The target is a PCRF domain-containing protein from Alphaproteobacteria.

Target sequence: MSNFMHKLAEGLRAREQYLEDHSAHPVFENKDENAFALEYEALKDELRAFSDLVKKLADRGEAFDETFERKIESEHEQLSVRIEAWAKELEKK

Starting antibody Fv, with heavy (HC) and light (LC) chains each numbered sequentially: VH: QVQLVQSGAEVKKPGASVKLSCKASGYTFTLYEIHWVRQAPGQSLEWLGWIDPDSGRTQYSQKFQDRVTITRDTSARTSYMELSSLRSGDTAVYFCARRLGISPVGPLAYWGKGTLVTVSS VL: DIQMTQSPDSLAVSLGERATINCKSSQSELFSDLLRRRLAWYQQKPGQPPKVLIYWKGRRASGVPDRFSASGSGTDFTLTISSLQAADVAVYYCHQELFGIGTFGQGTKVEIK

A model of the two together, with the target as the first chain:
Amino acid sequence: MSNFMHKLAEGLRAREQYLEDHSAHPVFENKDENAFALEYEALKDELRAFSDLVKKLADRGEAFDETFERKIESEHEQLSVRIEAWAKELEKK
Amino acid sequence: QVQLVQSGAEVKKPGASVKLSCKASGYTFTLYEIHWVRQAPGQSLEWLGWIDPDSGRTQYSQKFQDRVTITRDTSARTSYMELSSLRSGDTAVYFCARRLGISPVGPLAYWGKGTLVTVSS
Amino acid sequence: DIQMTQSPDSLAVSLGERATINCKSSQSELFSDLLRRRLAWYQQKPGQPPKVLIYWKGRRASGVPDRFSASGSGTDFTLTISSLQAADVAVYYCHQELFGIGTFGQGTKVEIK
Repeated sequence: MSNFMHKLAEGLRAREQYLEDHSAHPVFENKDENAFALEYEALKDELRAFSDLVKKLADRGEAFDETFERKIESEHEQLSVRIEAWAKELEKK
Repeated sequence: QVQLVQSGAEVKKPGASVKLSCKASGYTFTLYEIHWVRQAPGQSLEWLGWIDPDSGRTQYSQKFQDRVTITRDTSARTSYMELSSLRSGDTAVYFCARRLGISPVGPLAYWGKGTLVTVSS
Repeated sequence: DIQMTQSPDSLAVSLGERATINCKSSQSELFSDLLRRRLAWYQQKPGQPPKVLIYWKGRRASGVPDRFSASGSGTDFTLTISSLQAADVAVYYCHQELFGIGTFGQGTKVEIK
């Protein structure tokens, strides 16, 4: 079993929970045109798609080369950085 | 309103370098990626790279990675793109563009008017 | 880097008729769900920067008329103009981003017959 994919899947579950923990924020009680609500839905949708990919890779159980693992980690890092940036701005509201 | 104001046209000789600027206003500069894109006369759009203005982290097109450098000055709310070892094929309009939102899946929604760089011997 | 191949390179369409532009990504279909979210269409008129038309799974940008639509599955994507207007004469680009790297297609010039 690829330890890399399993660790990544755990990290993604934490990110999903982190996003969901913001679902009750008062800013979401406002109108649909709220930029934070639109960005929230985009981030959730992207995270779900990436999580589904990682799950498929983990279920296959195949070893992957370093180049492929770097690409996957780059996607995870980019998404994580943007989720944290979004959450920081939300918390100022 | 979001604005990206680019520096003026440049004329350069082969072998020189050029450094272009893109001054942002109307939004929080550090929250949104800045991308650089060029277009030679009558040709397709070519993506050069992007910068995260908060961290300064960059990624570049494989074609240009040896010659392009993208930077920013957060206090000036300005991104810069430098292209070295210029050749005639680098004659193009160079655009800066900002991503629509914070999310990495958004398109390039706000564009500067572009800067013409002419490389001639 | 990703290659994005558009077809055709140019097309001429009578006013009021349908224009169809195709774009194919060189990426593996393994990434198709991510790719679908990262595909955007741009319109560019002479002397102007590009303008985003459609992004994120087919969402039209503000002010874009509903005659523009997009579809796609796997690595194959389509922009459709259901009834071509004179204002739609332009070059159209697809763009996709994956692993932090973006790529434009070579463009499709749309003209009136």

Every structure and binding effect described here is a computational prediction, not a measurement.

The first mutant combines LC L34M and LC R37K. LC Leu34 rests on the target's Ala49 and Phe50, while LC Arg37 lies against Asp45 and Ala49 and forms a salt bridge with Asp45 (residues without a chain label are always the target's). Here is the prediction for the pair: binding is down. Methionine reaches further, to Leu53 and Glu75, but lysine gives up the bridge and Ala49, and LC Trp56 loses Glu41 and Asp45. Keeping the positive charge may not be enough at LC 37, though either edit could be responsible. The starting design remains the parent sequence, the best so far and the basis for the next mutant.

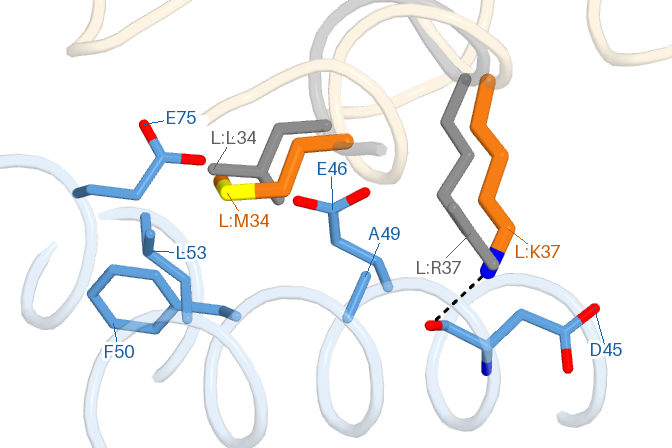
LC L34M and R37K near Asp45, Ala49 and Phe50, with old side chains gray, new ones orange and target residues blue. Each close-up shows one of several predicted models, with close polar atoms joined by dashes; the discussion ignores those that don't recur across predictions.

LC R38T replaces an arginine that forms salt bridges with Glu46 and Glu75. The variant is predicted to bind the target far worse. Threonine makes no lasting contact, and the polar bonds from LC Arg37 and LC Trp56 to Asp45 also disappear. A short, neutral side chain presumably can neither reach these glutamates nor offset their charge.

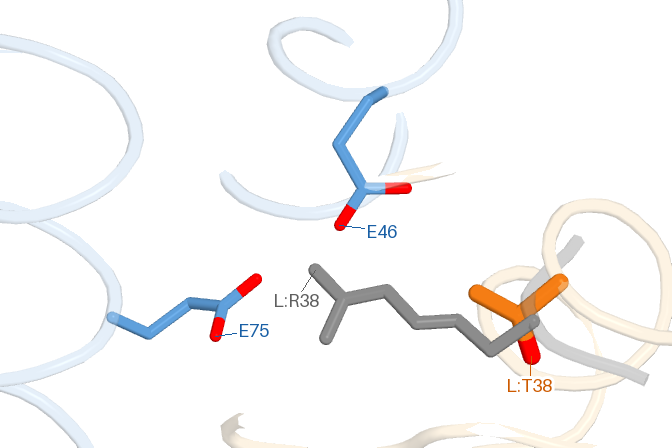
LC R38T beside Glu46 and Glu75.

Next come LC L30I and LC D33Y. LC Leu30 sits against Leu53, and LC Asp33 only grazes Ala49. The predicted status of the pair is affinity greatly diminished versus the parent sequence. Isoleucine trades Leu53 for Phe68, and tyrosine merely brushes the surface. Further away, HC Leu31 and HC Asp52 lose their bonds to Arg82, and LC Arg38 comes close to that like charge. The edits may shift the whole binder, but their effects cannot be separated.

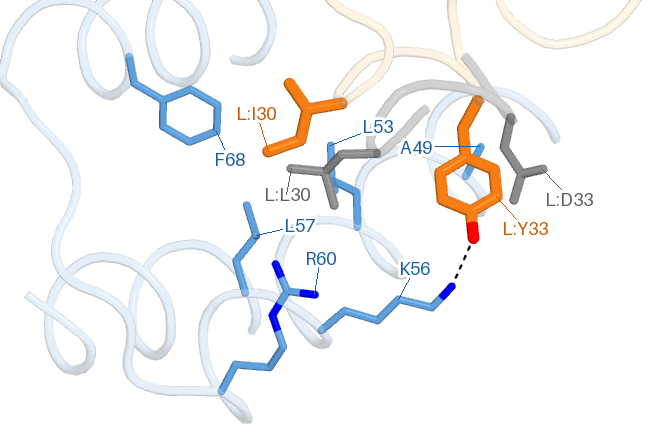
LC L30I and D33Y near Ala49, Leu53 and Phe68.

HC P104L alters a proline in the third heavy-chain loop that touches Gln78, Leu79 and Arg82. By the model's reckoning, this variant is a stronger binder than the parent sequence. Leucine keeps Leu79 and Arg82 and exchanges Gln78 for Glu46. HC Ser103 gains a hydrogen bond to Glu39, and HC Glu33 takes over from HC Asp52 in pairing with Arg82, although HC Arg99 now lies near that positive charge. A longer nonpolar side chain on a freer backbone probably lets the loop settle better against the helices. This mutant becomes the parent sequence.

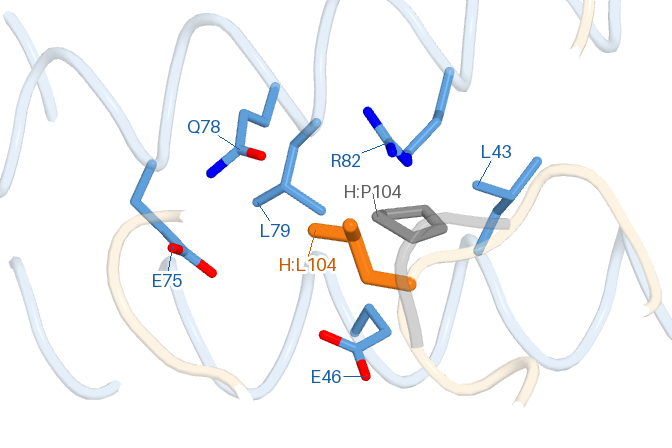
HC P104L among Glu46, Gln78, Leu79 and Arg82.

HC L31F and HC V105P change a leucine lying on Ala85 and Glu89 and a valine lying on Glu46. Together the substitutions reduce predicted affinity for the target. Phenylalanine meets Lys88, Glu89 and Lys92, and proline stays on Glu46, but HC Ser103 loses its hydrogen bonds to Glu39 and HC Arg57 its bridge to Glu77. Proline may constrain the loop, or the larger ring may nudge the heavy chain aside.

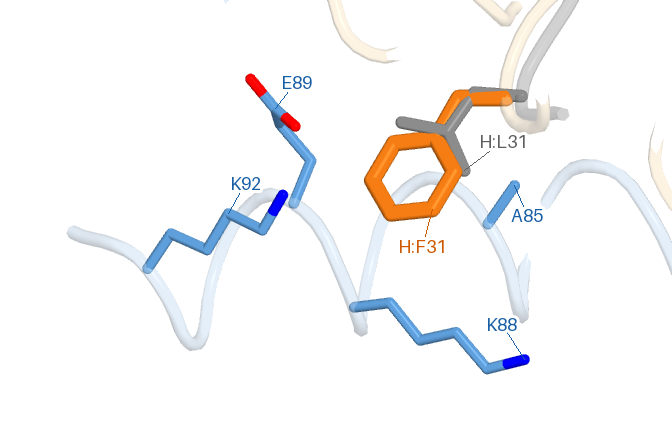
HC L31F near Ala85, Lys88, Glu89 and Lys92.

LC F99T removes an aromatic ring that lies against Lys71 and Glu75, at a position whose backbone hydrogen-bonds to Glu75. Our model suggests that the edit severely hinders recognition of the target. Threonine preserves those contacts, so they alone do not explain the loss. It does offer much less nonpolar surface, and the packing shifts elsewhere, with HC Trp50 leaving Gln78, HC Ile102 leaving Arg82 and LC Leu30 moving from Leu53 to Phe68. The ring may help seat both chains.

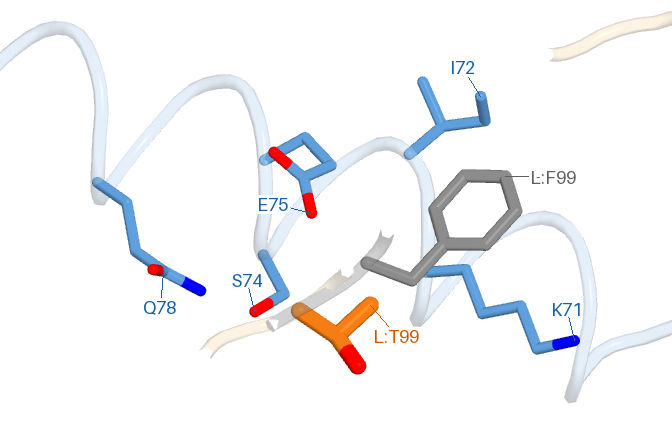
LC F99T beside Lys71, Ile72 and Glu75.

LC R37Y, made alone, replaces the arginine that covers Ala49 and pairs with Asp45. The computed call is that binding is down. Tyrosine lies against Asp45 and Glu46 but cannot form a salt bridge, and LC Trp56 again lets go of Asp45. As with the earlier lysine mutant, the result suggests that arginine both binds this aspartate and supports the nearby tryptophan.

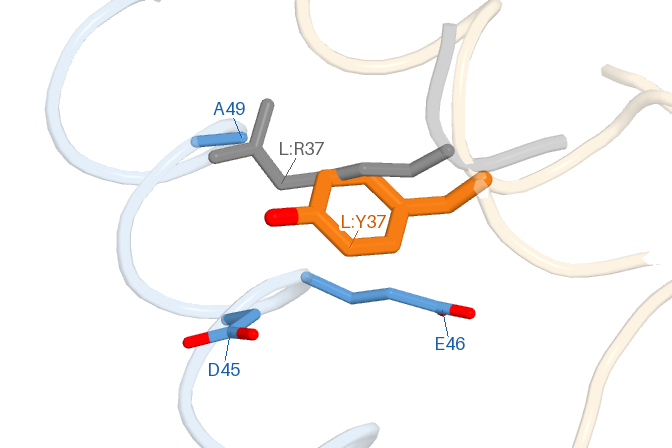
LC R37Y near Asp45, Glu46 and Ala49.

LC F31Y and LC L34I are made together. LC Phe31 contacts Leu53 and Phe68, and LC Leu34 contacts Ala49 and Phe50. The variant is expected to bind the target about as well as the parent sequence. Tyrosine keeps Leu53 but loses Phe68, while isoleucine retains both partners and adds Leu53. This nonpolar patch seems to tolerate similar side chains, though a gain and a loss could be cancelling. Neither edit is carried forward.

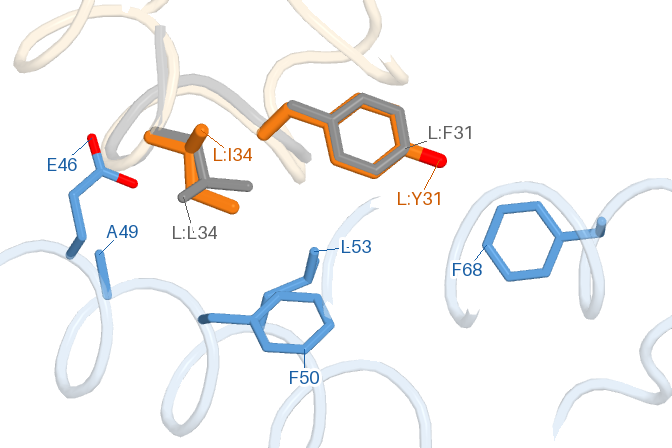
LC L34I and F31Y around Ala49, Phe50, Leu53 and Phe68.

HC L104P restores proline in place of the leucine touching Glu46, Leu79 and Arg82, while LC F99T again removes the ring beside Lys71 and Glu75. Predicted affinity is sharply diminished versus the parent sequence. The model cannot place this mutant on the target with confidence, so no new contacts can be described. The direction agrees with the separate comparisons, which favor leucine at HC 104 and phenylalanine at LC 99.

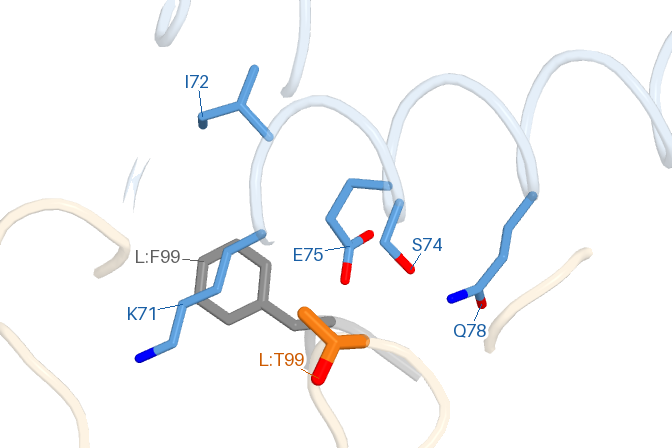
LC F99T, with Lys71, Ile72 and Glu75.

HC R57N replaces an arginine that forms a salt bridge with Glu77. By the model's reckoning, the variant is as good a binder as the parent sequence. Asparagine finds no stable partner, so the bridge appears dispensable. An exposed ion pair often contributes little, because water solvates both charges well, and that may apply here. The parent sequence keeps its arginine.

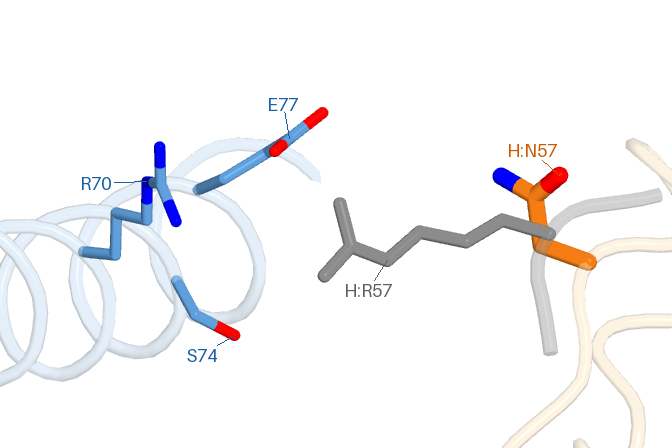
HC R57N near Arg70, Ser74 and Glu77.

HC G101A adds a methyl group to a glycine that skims Glu39, and LC R38E reverses the charge facing Glu46 and Glu75. These substitutions are predicted to reduce affinity greatly. No reliable bound arrangement emerges. Repulsion between the new glutamate and the target's own is a plausible cause, in keeping with the threonine result at LC 38, but the alanine may contribute too.

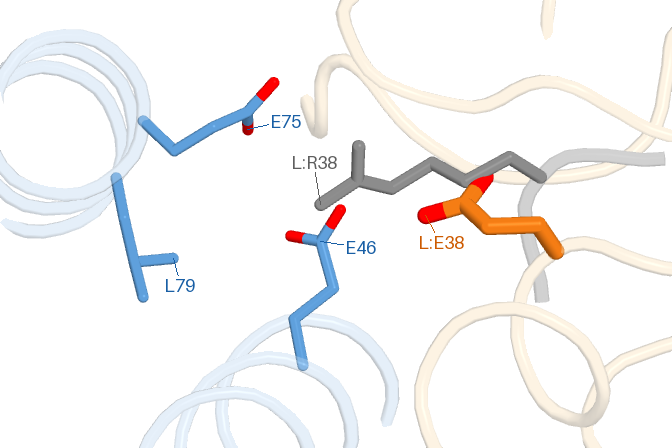
LC R38E, with Glu46, Glu75 and Leu79.

LC R38N puts a neutral amide in place of the same arginine between Glu46 and Glu75. Our model suggests that it strongly hinders recognition of the target. Asparagine holds no persistent contact, and hydrogen bonds from LC Trp56 to Asp45 and from HC Ser103 to Glu39 are lost. Taken with threonine and glutamate, this implies that polarity is insufficient and that the site calls for length and positive charge.

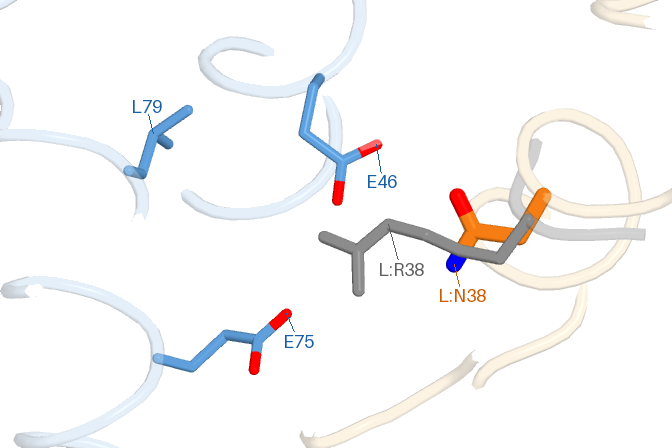
LC R38N near Glu46, Glu75 and Leu79.

LC L34W and LC R37M revisit the leucine on Ala49 and Phe50 and the arginine on Asp45 and Ala49. The prediction for this pair is that binding is down. Tryptophan extends to Leu53 and Glu75, whereas methionine touches only Asp45, with no salt bridge. The bulky ring's own effect is unknown, but every replacement of LC Arg37 so far has lost that bridge and fared worse, which makes it the likelier explanation.

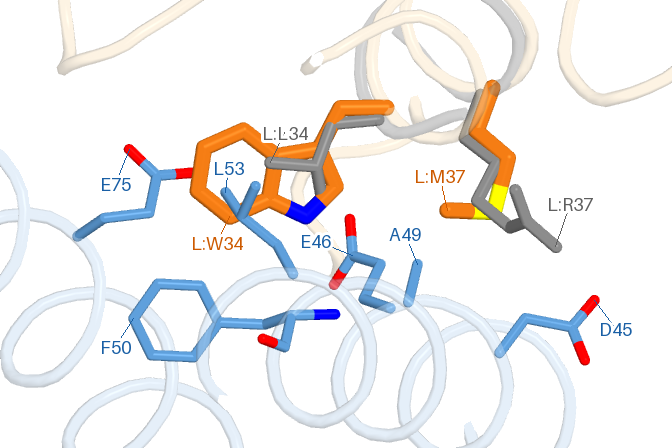
LC L34W and R37M near Asp45, Ala49, Phe50 and Leu53.

HC G101P and LC L30F change the glycine at the edge of Glu39 and the leucine on Leu53. The variant is predicted to bind the target much worse. Phenylalanine adds Lys56 and Leu57, and proline still only skims Glu39, but its neighbor HC Ile102 comes away from Arg82 and Ala85. Proline may deny the loop a shape that glycine allows, although the phenylalanine cannot be cleared of blame.

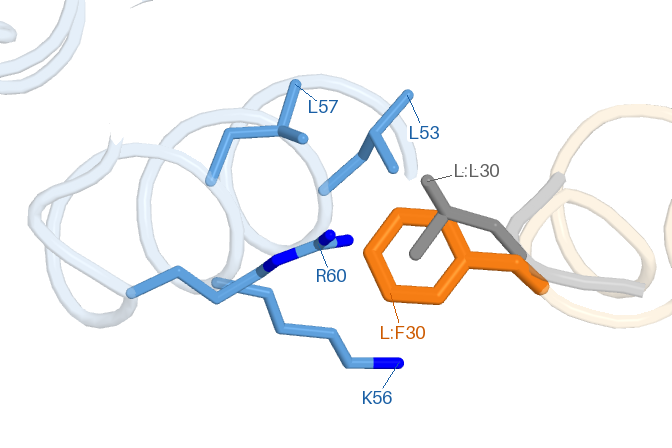
LC L30F beside Leu53, Lys56 and Leu57.

HC L31V shortens the leucine on Ala85 and Glu89, and LC G100L adds a side chain where glycine hardly reaches Glu75 and Gln78. The computed status is affinity improved over the parent sequence. Valine has no steady partner, while the new leucine lies against Ser74 and Gln78 and its backbone hydrogen-bonds to Glu75. Filling vacant space beside LC Phe99 is a plausible source of the gain, though neither edit is tested alone. Both pass into the new parent sequence.

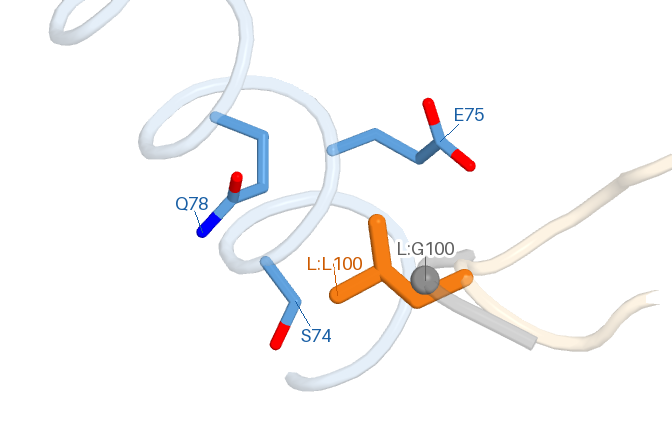
LC G100L against Ser74, Glu75 and Gln78.

HC R99Q neutralizes an arginine lying close to the like charge of Arg82. The substitution is predicted to be neutral with respect to affinity. Glutamine makes only glancing contact with Arg82, the backbone of HC Leu104 gains a hydrogen bond to it, and LC Trp56 loses Leu38. The repulsion may be mild, perhaps because HC Glu33 is nearby. The edit is not retained.

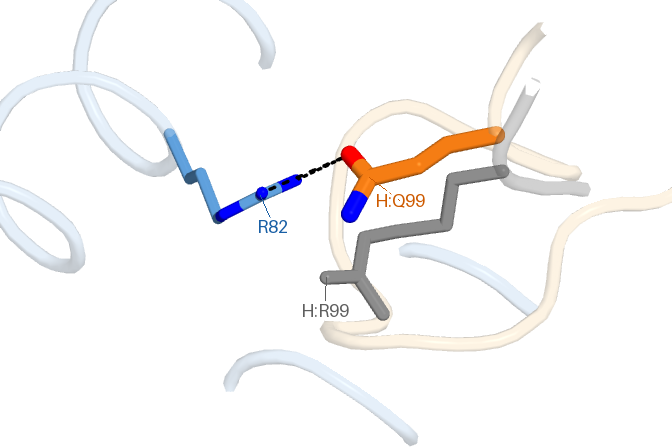
HC R99Q beside Arg82.

HC V105R replaces a valine that touches Glu46 and hydrogen-bonds to it through the backbone, and LC Y55M changes a framework tyrosine just in reach of Leu38. Our model suggests that the pair greatly hinders recognition of the target. Arginine forms a salt bridge with Glu39 but abandons Glu46, and methionine makes no firm contact. HC Ser103 loses its backbone bond to Glu39, and LC Trp56 leaves Leu38 and Glu41. Whichever edit causes the disruption, the new bridge apparently does not repay it.

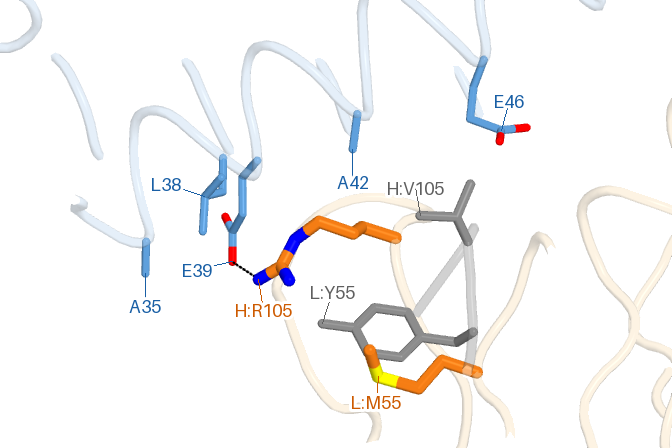
HC V105R and LC Y55M near Leu38, Glu39 and Glu46.

The best design overall carries HC P104L, HC L31V and LC G100L. It is predicted to bind far better than the starting design, with a confidently modelled interface.

Final sequence: VH: QVQLVQSGAEVKKPGASVKLSCKASGYTFTVYEIHWVRQAPGQSLEWLGWIDPDSGRTQYSQKFQDRVTITRDTSARTSYMELSSLRSGDTAVYFCARRLGISLVGPLAYWGKGTLVTVSS VL: DIQMTQSPDSLAVSLGERATINCKSSQSELFSDLLRRRLAWYQQKPGQPPKVLIYWKGRRASGVPDRFSASGSGTDFTLTISSLQAADVAVYYCHQELFLIGTFGQGTKVEIK

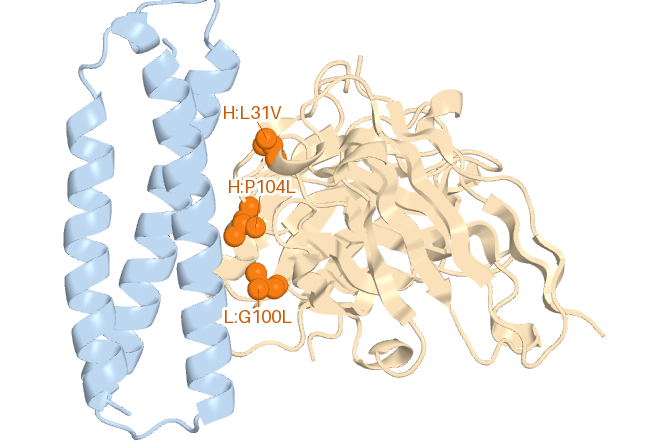
The final complex, with the target pale blue, the binder pale orange and side chains that differ from the start shown as orange spheres.

Against this helical, largely acidic surface, the predictions favor arginine at LC 38, facing Glu75 and Glu46, and at LC 37, where it joins LC Trp56 and LC Lys57 around Asp45. They also favor substantial nonpolar side chains: phenylalanine at LC 99 by Lys71 and Ile72, leucine at HC 104 by Arg82, and probably leucine at LC 100 by Ser74 and Gln78. LC 30, 31 and 34 cover the patch formed by Ala49, Phe50, Leu53 and Phe68, with some apparent latitude at the latter two positions. HC 102 to 105 hold Glu39 and Glu46 largely through backbone hydrogen bonds, while the charges at HC 57 and HC 99 appear optional.

The predictions argue against short or acidic residues at LC 38, a small polar one at LC 99, and giving up the arginine at LC 37. On the weaker evidence of paired edits, they also discourage replacing HC Gly101, HC Val105 or LC Leu30. Added contacts appear to help most when they leave the existing anchors in place.